Interviewer: The target, the flagellar protein FliE from Thermodesulfobacteriota, presents helices where greasy side chains alternate with charged and polar ones. How does a 93-residue minibinder cover the former while satisfying the latter?

The target: MKDISIDTHLKSMMPTLSGPAQRAQSGFAEMLTQAIDGTNKAQLDADKAVTDLATGKAENLHEVMLSMEEADVSMRMLVQIRNKVVDAYKEIIQMQV

The starting binder: SEEQKEIIEKLLKQRAKNILDHLEEAKDAEFLLEKVLSQLLGVVKVLIEKLGMSKEEAFEIVKEVAEEHGEKEGESEIVKEILEVLKEEVFNN

Here is the predicted structure of the unmutated complex.
Amino acid sequence: MKDISIDTHLKSMMPTLSGPAQRAQSGFAEMLTQAIDGTNKAQLDADKAVTDLATGKAENLHEVMLSMEEADVSMRMLVQIRNKVVDAYKEIIQMQV
Amino acid sequence: SEEQKEIIEKLLKQRAKNILDHLEEAKDAEFLLEKVLSQLLGVVKVLIEKLGMSKEEAFEIVKEVAEEHGEKEGESEIVKEILEVLKEEVFNN
């Protein structure tokens, strides 16, 4: 599995930063990390639900479908949080000019 | 059972479609693309490990879903890139 750090992603979006902008970057990284952790848990829960249905440990198809929908919502939330971080970052960069 | 396997295969195809719907917003962020790739690999692994498919069969299912998505949404280039990496991950195990 490939690991791309949140710090690497944020650095690819920004020039050299100092002071308040660097502190904002740390806050953005924490927000993204929490969203990633939630997405990972939701995906693992969905994978387990499908596996349990496949092996006969679960019988409720509706609950499996709901678990998959929750994983999709979680991924959509991660994308939205990343987009908000990018927008906030652009505002900070503009203030440094 | 065969009926249960058919239902689970349909669920996994739908899951792949839902994962691919995130491509448009994920394409400009490598960590989001990595999450898309990781989730697609998970679908392939369930098809192999729980439905008993060969690596070739499981990859082809996800490839067909991805190519249909790419043509529908005009994302054929990123789909090709994702499929190349996915193929490498599936067949290098």

Designer: We can examine that edit by edit. Every structure and outcome here comes from computation, not measurement. Edited residues are always the binder's, and each candidate is compared with the working design, the best so far.

Interviewer: His22, in the first helix, hydrogen-bonds to target Asp72 and lies against Met75 and Arg76. What does His22Ile do to binding?

Designer: It impairs predicted binding, and no reliable pose emerges. Isoleucine cannot make that hydrogen bond, which probably matters.

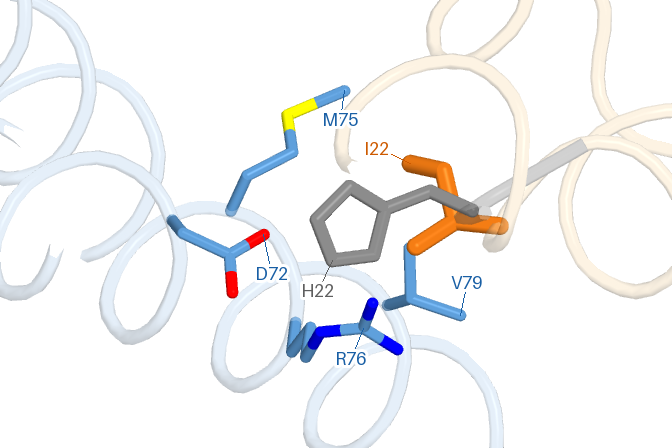
His22Ile near target Asp72, Met75, Arg76 and Val79, with the old side chain gray, the new orange and the target blue. In every panel, a dashed line is a polar contact in that particular model; a bond that most other predictions lack is treated as absent in the text.

Interviewer: Leu11 touches target Leu61 and Met68; Phe31, in the second helix, touches target His9, Ile36 and Arg82. Is Leu11Lys/Phe31Glu a good idea?

Designer: Predicted affinity drops, and placement is uncertain. Both edits bring charge to largely greasy surfaces, so either could be responsible.

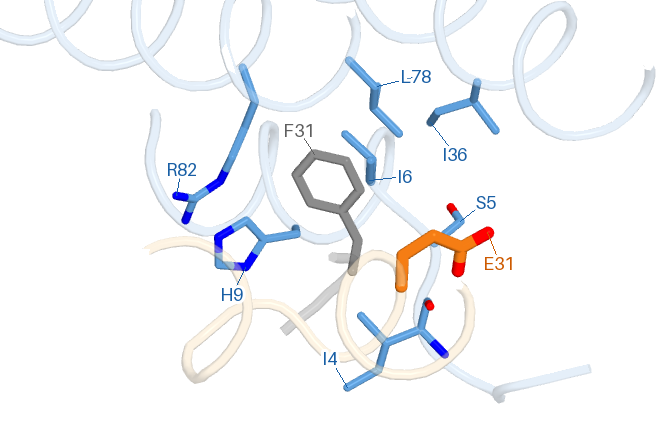
Phe31Glu near target His9, Ile36 and Arg82.

Interviewer: Ile8 rests on target Leu53 and Ala54. Your verdict on Ile8Val/Phe31Leu?

Designer: Favourable in the model, so this becomes the working design. Val8 keeps those partners, while Leu31 keeps target His9 and Ile36 but leaves Arg82. Binder Gln14 gains target Met68, and binder Ile7 loses Leu61. Smaller hydrophobic residues may fit more comfortably.

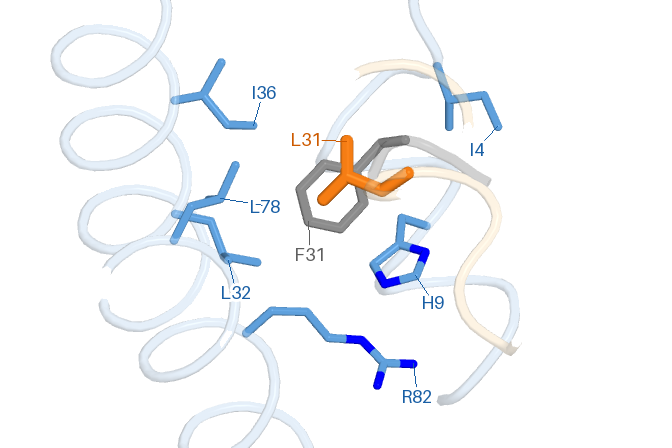
Phe31Leu near target His9, Ile36 and Arg82.

Interviewer: Glu25 lies against target Val79. After Glu25Asp, does the binder attach better?

Designer: Yes, it is predicted to, and the edit stays. Asp25 still touches Val79, and binder Leu31 loses target His9. These contacts don't explain the gain.

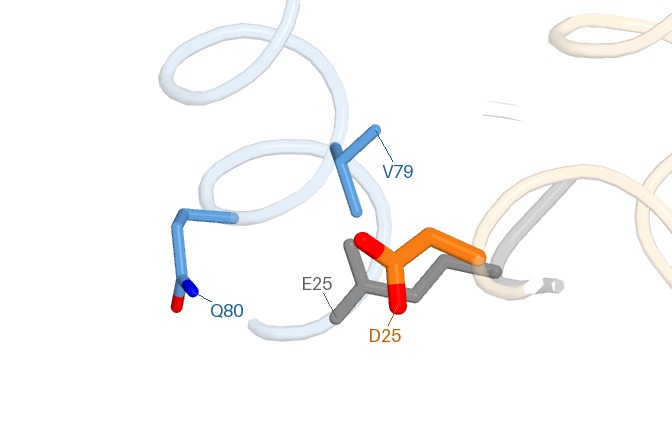
Glu25Asp beside target Val79 and Gln80.

Interviewer: Leu12 touches target Val50. Arg15 forms a salt bridge with target Asp47 and hydrogen-bonds to Gln43, including its backbone. Asn18 grazes target Met68 and Asp72. How does Leu12Met/Arg15Lys/Asn18Arg affect binding?

Designer: It badly impairs modelled binding. Met12 keeps Val50, and Arg18 reaches Asp72. Lys15 retains the salt bridge and a bond to Gln43 and touches Met68, but loses the backbone bond. Binder Gln14 leaves Met68. Arginine's broader hydrogen bonding may matter, though it isn't isolated here.

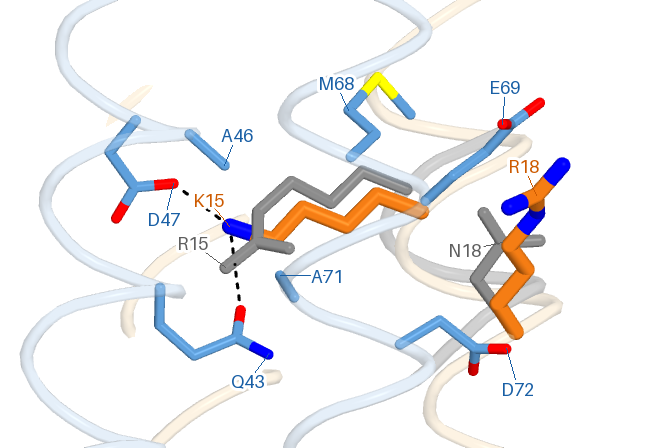
Arg15Lys and Asn18Arg near target Gln43, Asp47, Met68 and Asp72.

Interviewer: Val8 sits on target Leu53 and Ala54. Lys35 hydrogen-bonds to target Asn40 and touches Ile36 and Met75. Val8Phe/Lys35Trp: good idea or bad?

Designer: Predicted affinity falls steeply, with no dependable pose. Either large ring might crowd the interface.

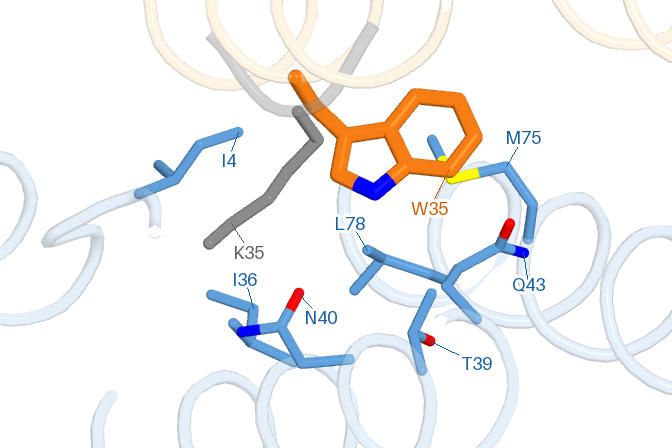
Lys35Trp near target Ile36, Asn40 and Met75.

Interviewer: Gln14 touches target Met68, and His22 still bonds to target Asp72. What is the verdict on Gln14Trp/His22Val?

Designer: Strongly unfavourable by prediction, and the complex is uncertain. Valine, like isoleucine, forfeits the hydrogen bond, although tryptophan's bulk could contribute.

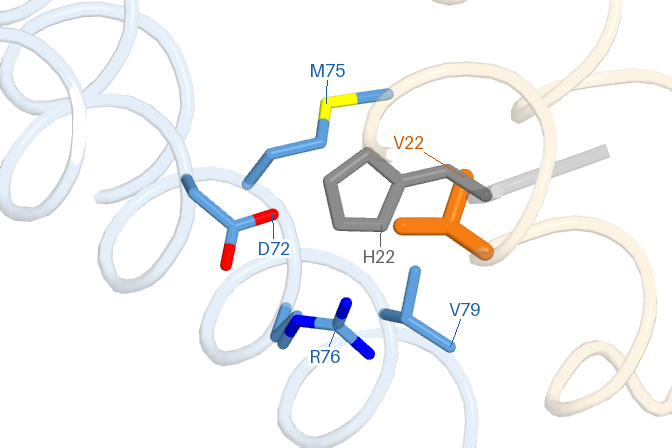
His22Val near target Asp72, Met75, Arg76 and Val79.

Interviewer: Leu12 covers target Val50, and Arg15 holds target Gln43 and Asp47. Does Leu12Ala/Arg15Gln attach better?

Designer: No, it is expected to attach far less well, and the model cannot settle its position. Alanine offers less greasy surface and glutamine cannot form a salt bridge; both plausibly cost something.

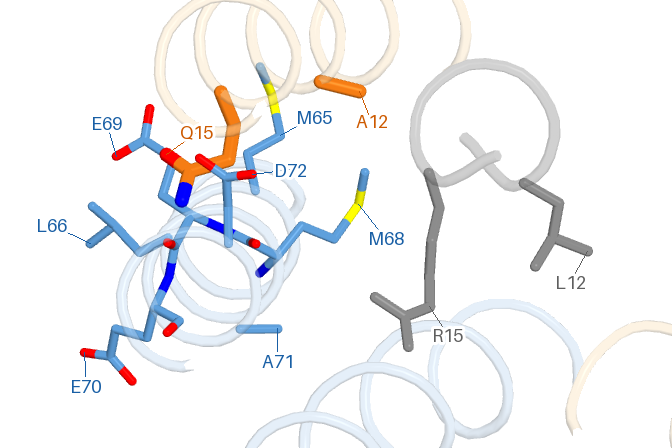
Leu12Ala and Arg15Gln overlaid on the working design's pose, with target Met65, Met68, Glu69 and Asp72.

Interviewer: And Leu11Lys/Arg15Gln, changing the partners of target Leu61 and Met68, and of Gln43 and Asp47?

Designer: Computed binding is severely impaired, without a trustworthy pose. Charge arrives at a hydrophobic patch and disappears opposite an acid. Neither edit appears alone, so their shares are unknown.

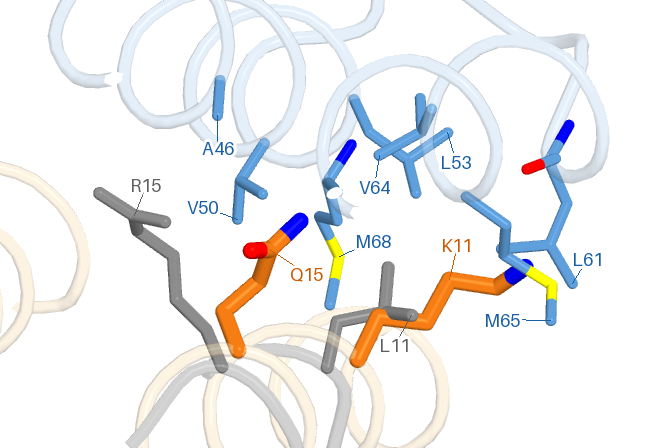
Leu11Lys and Arg15Gln overlaid on the working design's pose, with target Val50, Leu61, Val64 and Met68.

Interviewer: Asp25 touches target Val79. Is Asp25Asn a good idea?

Designer: Predicted affinity drops sharply. Asn25 keeps Val79 and binder Leu31 regains target His9, so contacts offer no explanation. The shape hardly changes, which suggests that the negative charge matters.

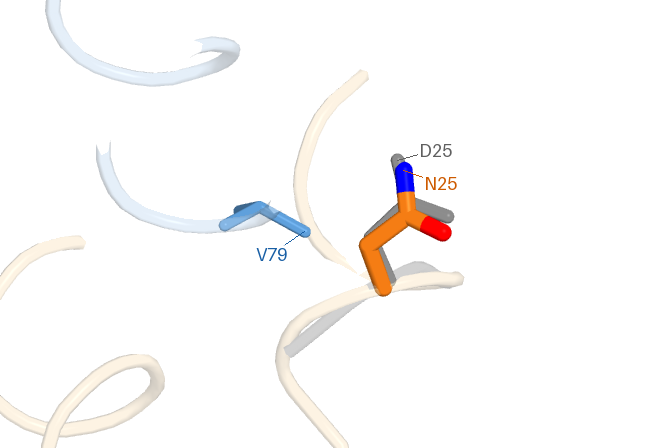
Asp25Asn beside target Val79.

Interviewer: Val8 meets target Leu53 and Ala54, and Glu30 meets target Ile4. How do you judge Val8Ser/Glu30Arg?

Designer: Very unfavourable in the model, with no clear pose. Serine may be too small and polar for that patch, but the charge reversal could also hurt.

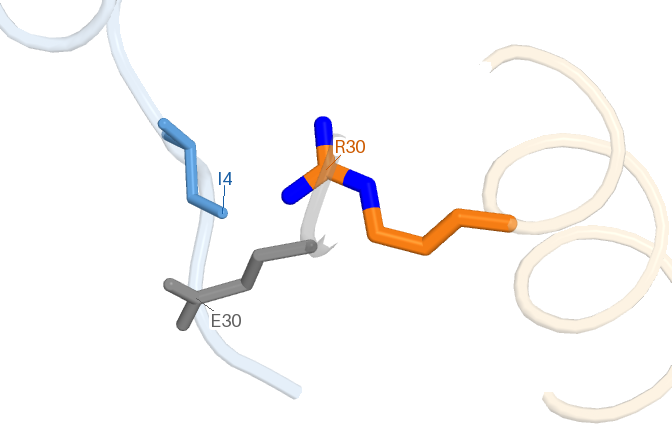
Glu30Arg overlaid on the working design's pose, beside target Ile4.

Interviewer: Does Arg15Tyr alone, opposite target Gln43 and Asp47, make the binder attach better?

Designer: No, predicted attachment is much weaker and the pose unreliable. This isolates the position: tyrosine can hydrogen-bond, but apparently cannot replace arginine's charge and flexible reach.

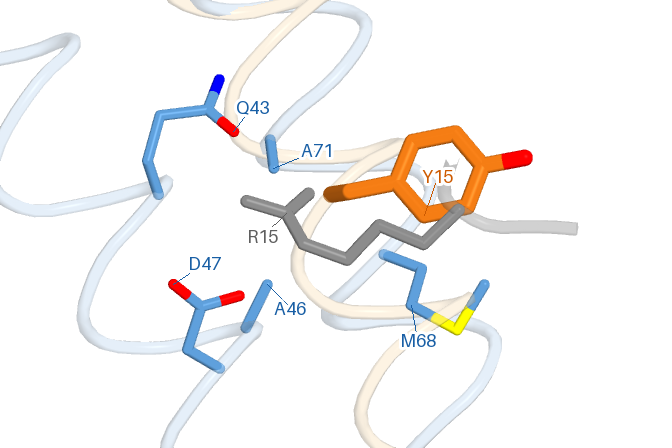
Arg15Tyr overlaid on the working design's pose, near target Gln43, Ala46 and Asp47.

Interviewer: Ile7 only brushes target Leu53 and Leu61. Glu30 touches target Ile4, and Lys35 contacts target Ile36, Asn40 and Met75. What does Ile7Leu/Glu30Pro/Lys35Gln do?

Designer: It improves predicted binding, and all three carry forward. Leu7 settles on Leu53, and Pro30 just grazes target His9. Gln35 gives up the Asn40 bond and lies against target Met75 and Leu78. Binder Arg15 adds target Ala46 and Met68. A neutral residue may suit the greasy surroundings of position 35, and proline may steady the helix start, but the credit cannot be divided.

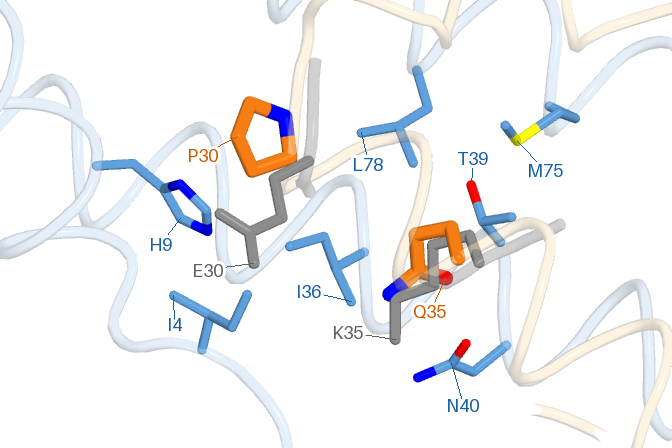
Lys35Gln and Glu30Pro near target Ile4, His9, Asn40, Met75 and Leu78.

Interviewer: Gln4 now skims target Leu53, Ala54 and Gly56, while Val46 touches target Asp47 and Thr51. Gln4Thr/Val46Ile: good or bad?

Designer: Predicted affinity rises, making this the working design. Thr4 stays marginal and Ile46 keeps only Asp47. Binder Val8 loses a contact with target Val50, and Arg15 loses those with Ala46 and Met68. The contacts leave the gain unexplained.

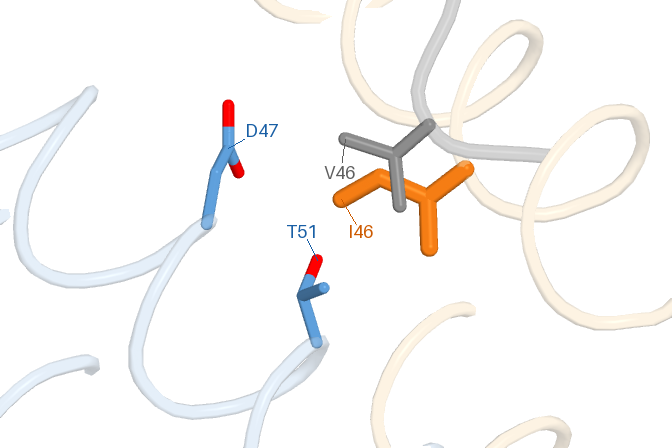
Val46Ile beside target Asp47 and Thr51.

Interviewer: Leu7 now lightly touches target Leu53 and Leu61, Gln39 rests on target Gln43, and Glu89 has no stable partner. Your verdict on Leu7Ile/Gln39Lys/Glu89Tyr?

Designer: Unfavourable; modelled binding goes down. Ile7 reaches Leu61, Lys39 hydrogen-bonds to target Thr39 and Gln43 and touches Met75, and Tyr89 stays unengaged. However, binder Arg15 loses its salt bridge with target Asp47, which may outweigh the additions.

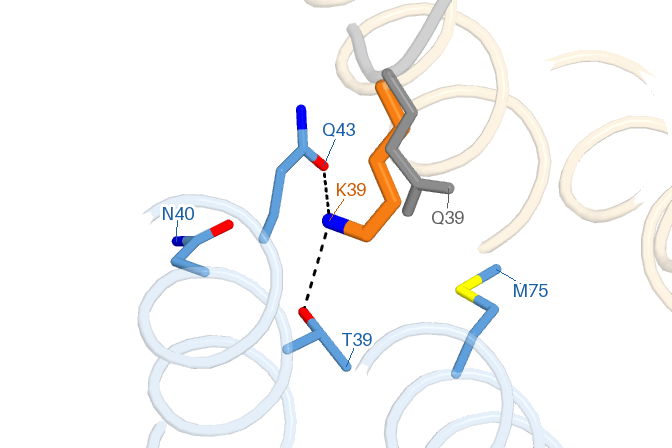
Gln39Lys near target Thr39, Asn40, Gln43 and Met75.

Interviewer: Asp28, in a loop, grazes target Arg82. Binder Leu32 nestles against target Met75, Leu78, Val79 and Arg82. Does Asp28Asn/Leu32Asp attach better?

Designer: No, less well by prediction. Asn28 has no lasting contact, and binder His22 adds packing against target Asp72. Asp32 forms a salt bridge with Arg82 but abandons the hydrophobic cluster, probably a poor trade.

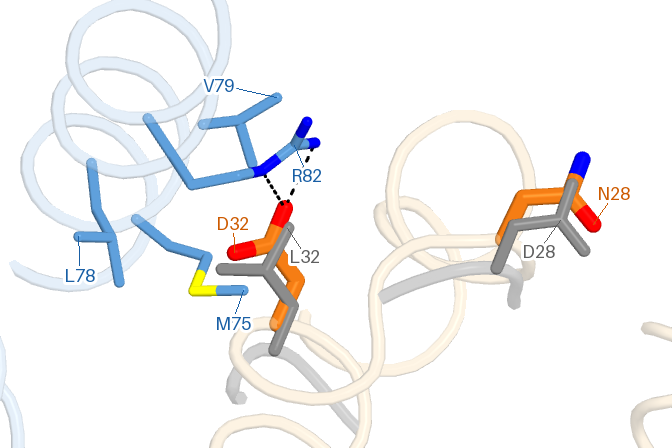
Leu32Asp and Asp28Asn near target Met75, Leu78, Val79 and Arg82.

Interviewer: Which design comes out best?

Designer: The one carrying Gln4Thr/Ile7Leu/Ile8Val/Glu25Asp/Glu30Pro/Phe31Leu/Lys35Gln/Val46Ile. It is predicted to bind far better than the start, with a confidently modelled interface.

Its sequence: SEETKELVEKLLKQRAKNILDHLEDAKDAPLLLEQVLSQLLGVVKILIEKLGMSKEEAFEIVKEVAEEHGEKEGESEIVKEILEVLKEEVFNN

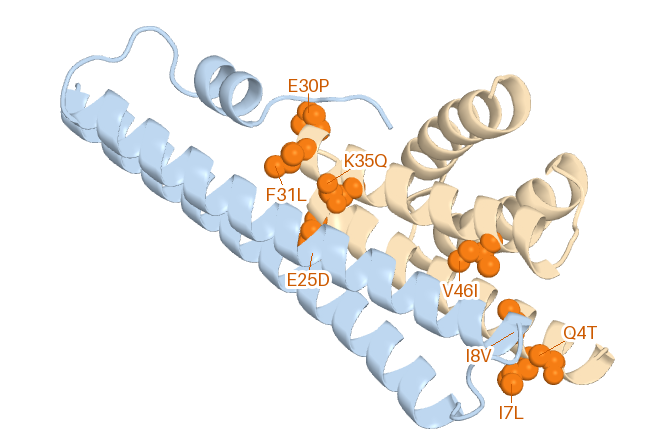
The final complex, with the target pale blue, the binder pale orange and side chains changed from the start as orange spheres.

Interviewer: What does this target want from a binder?

Designer: The predictions favor modest hydrophobic side chains: binder Val8 on target Leu53 and Ala54, Leu11 on Leu61 and Met68, Leu12 on Val50, Leu31 on His9 and Ile36, and Leu32 on Met75, Leu78 and Val79. Most of that evidence comes from combined edits.

Single edits support the polar positions: binder Arg15 facing target Gln43 and Asp47, His22 bonding to Asp72, and Asp25 beside Val79. The predictions argue against removing those charges or hydrogen bonds and, more tentatively, against large rings at positions 8, 14 and 35 or charges on the greasy patches, even when a new salt bridge results.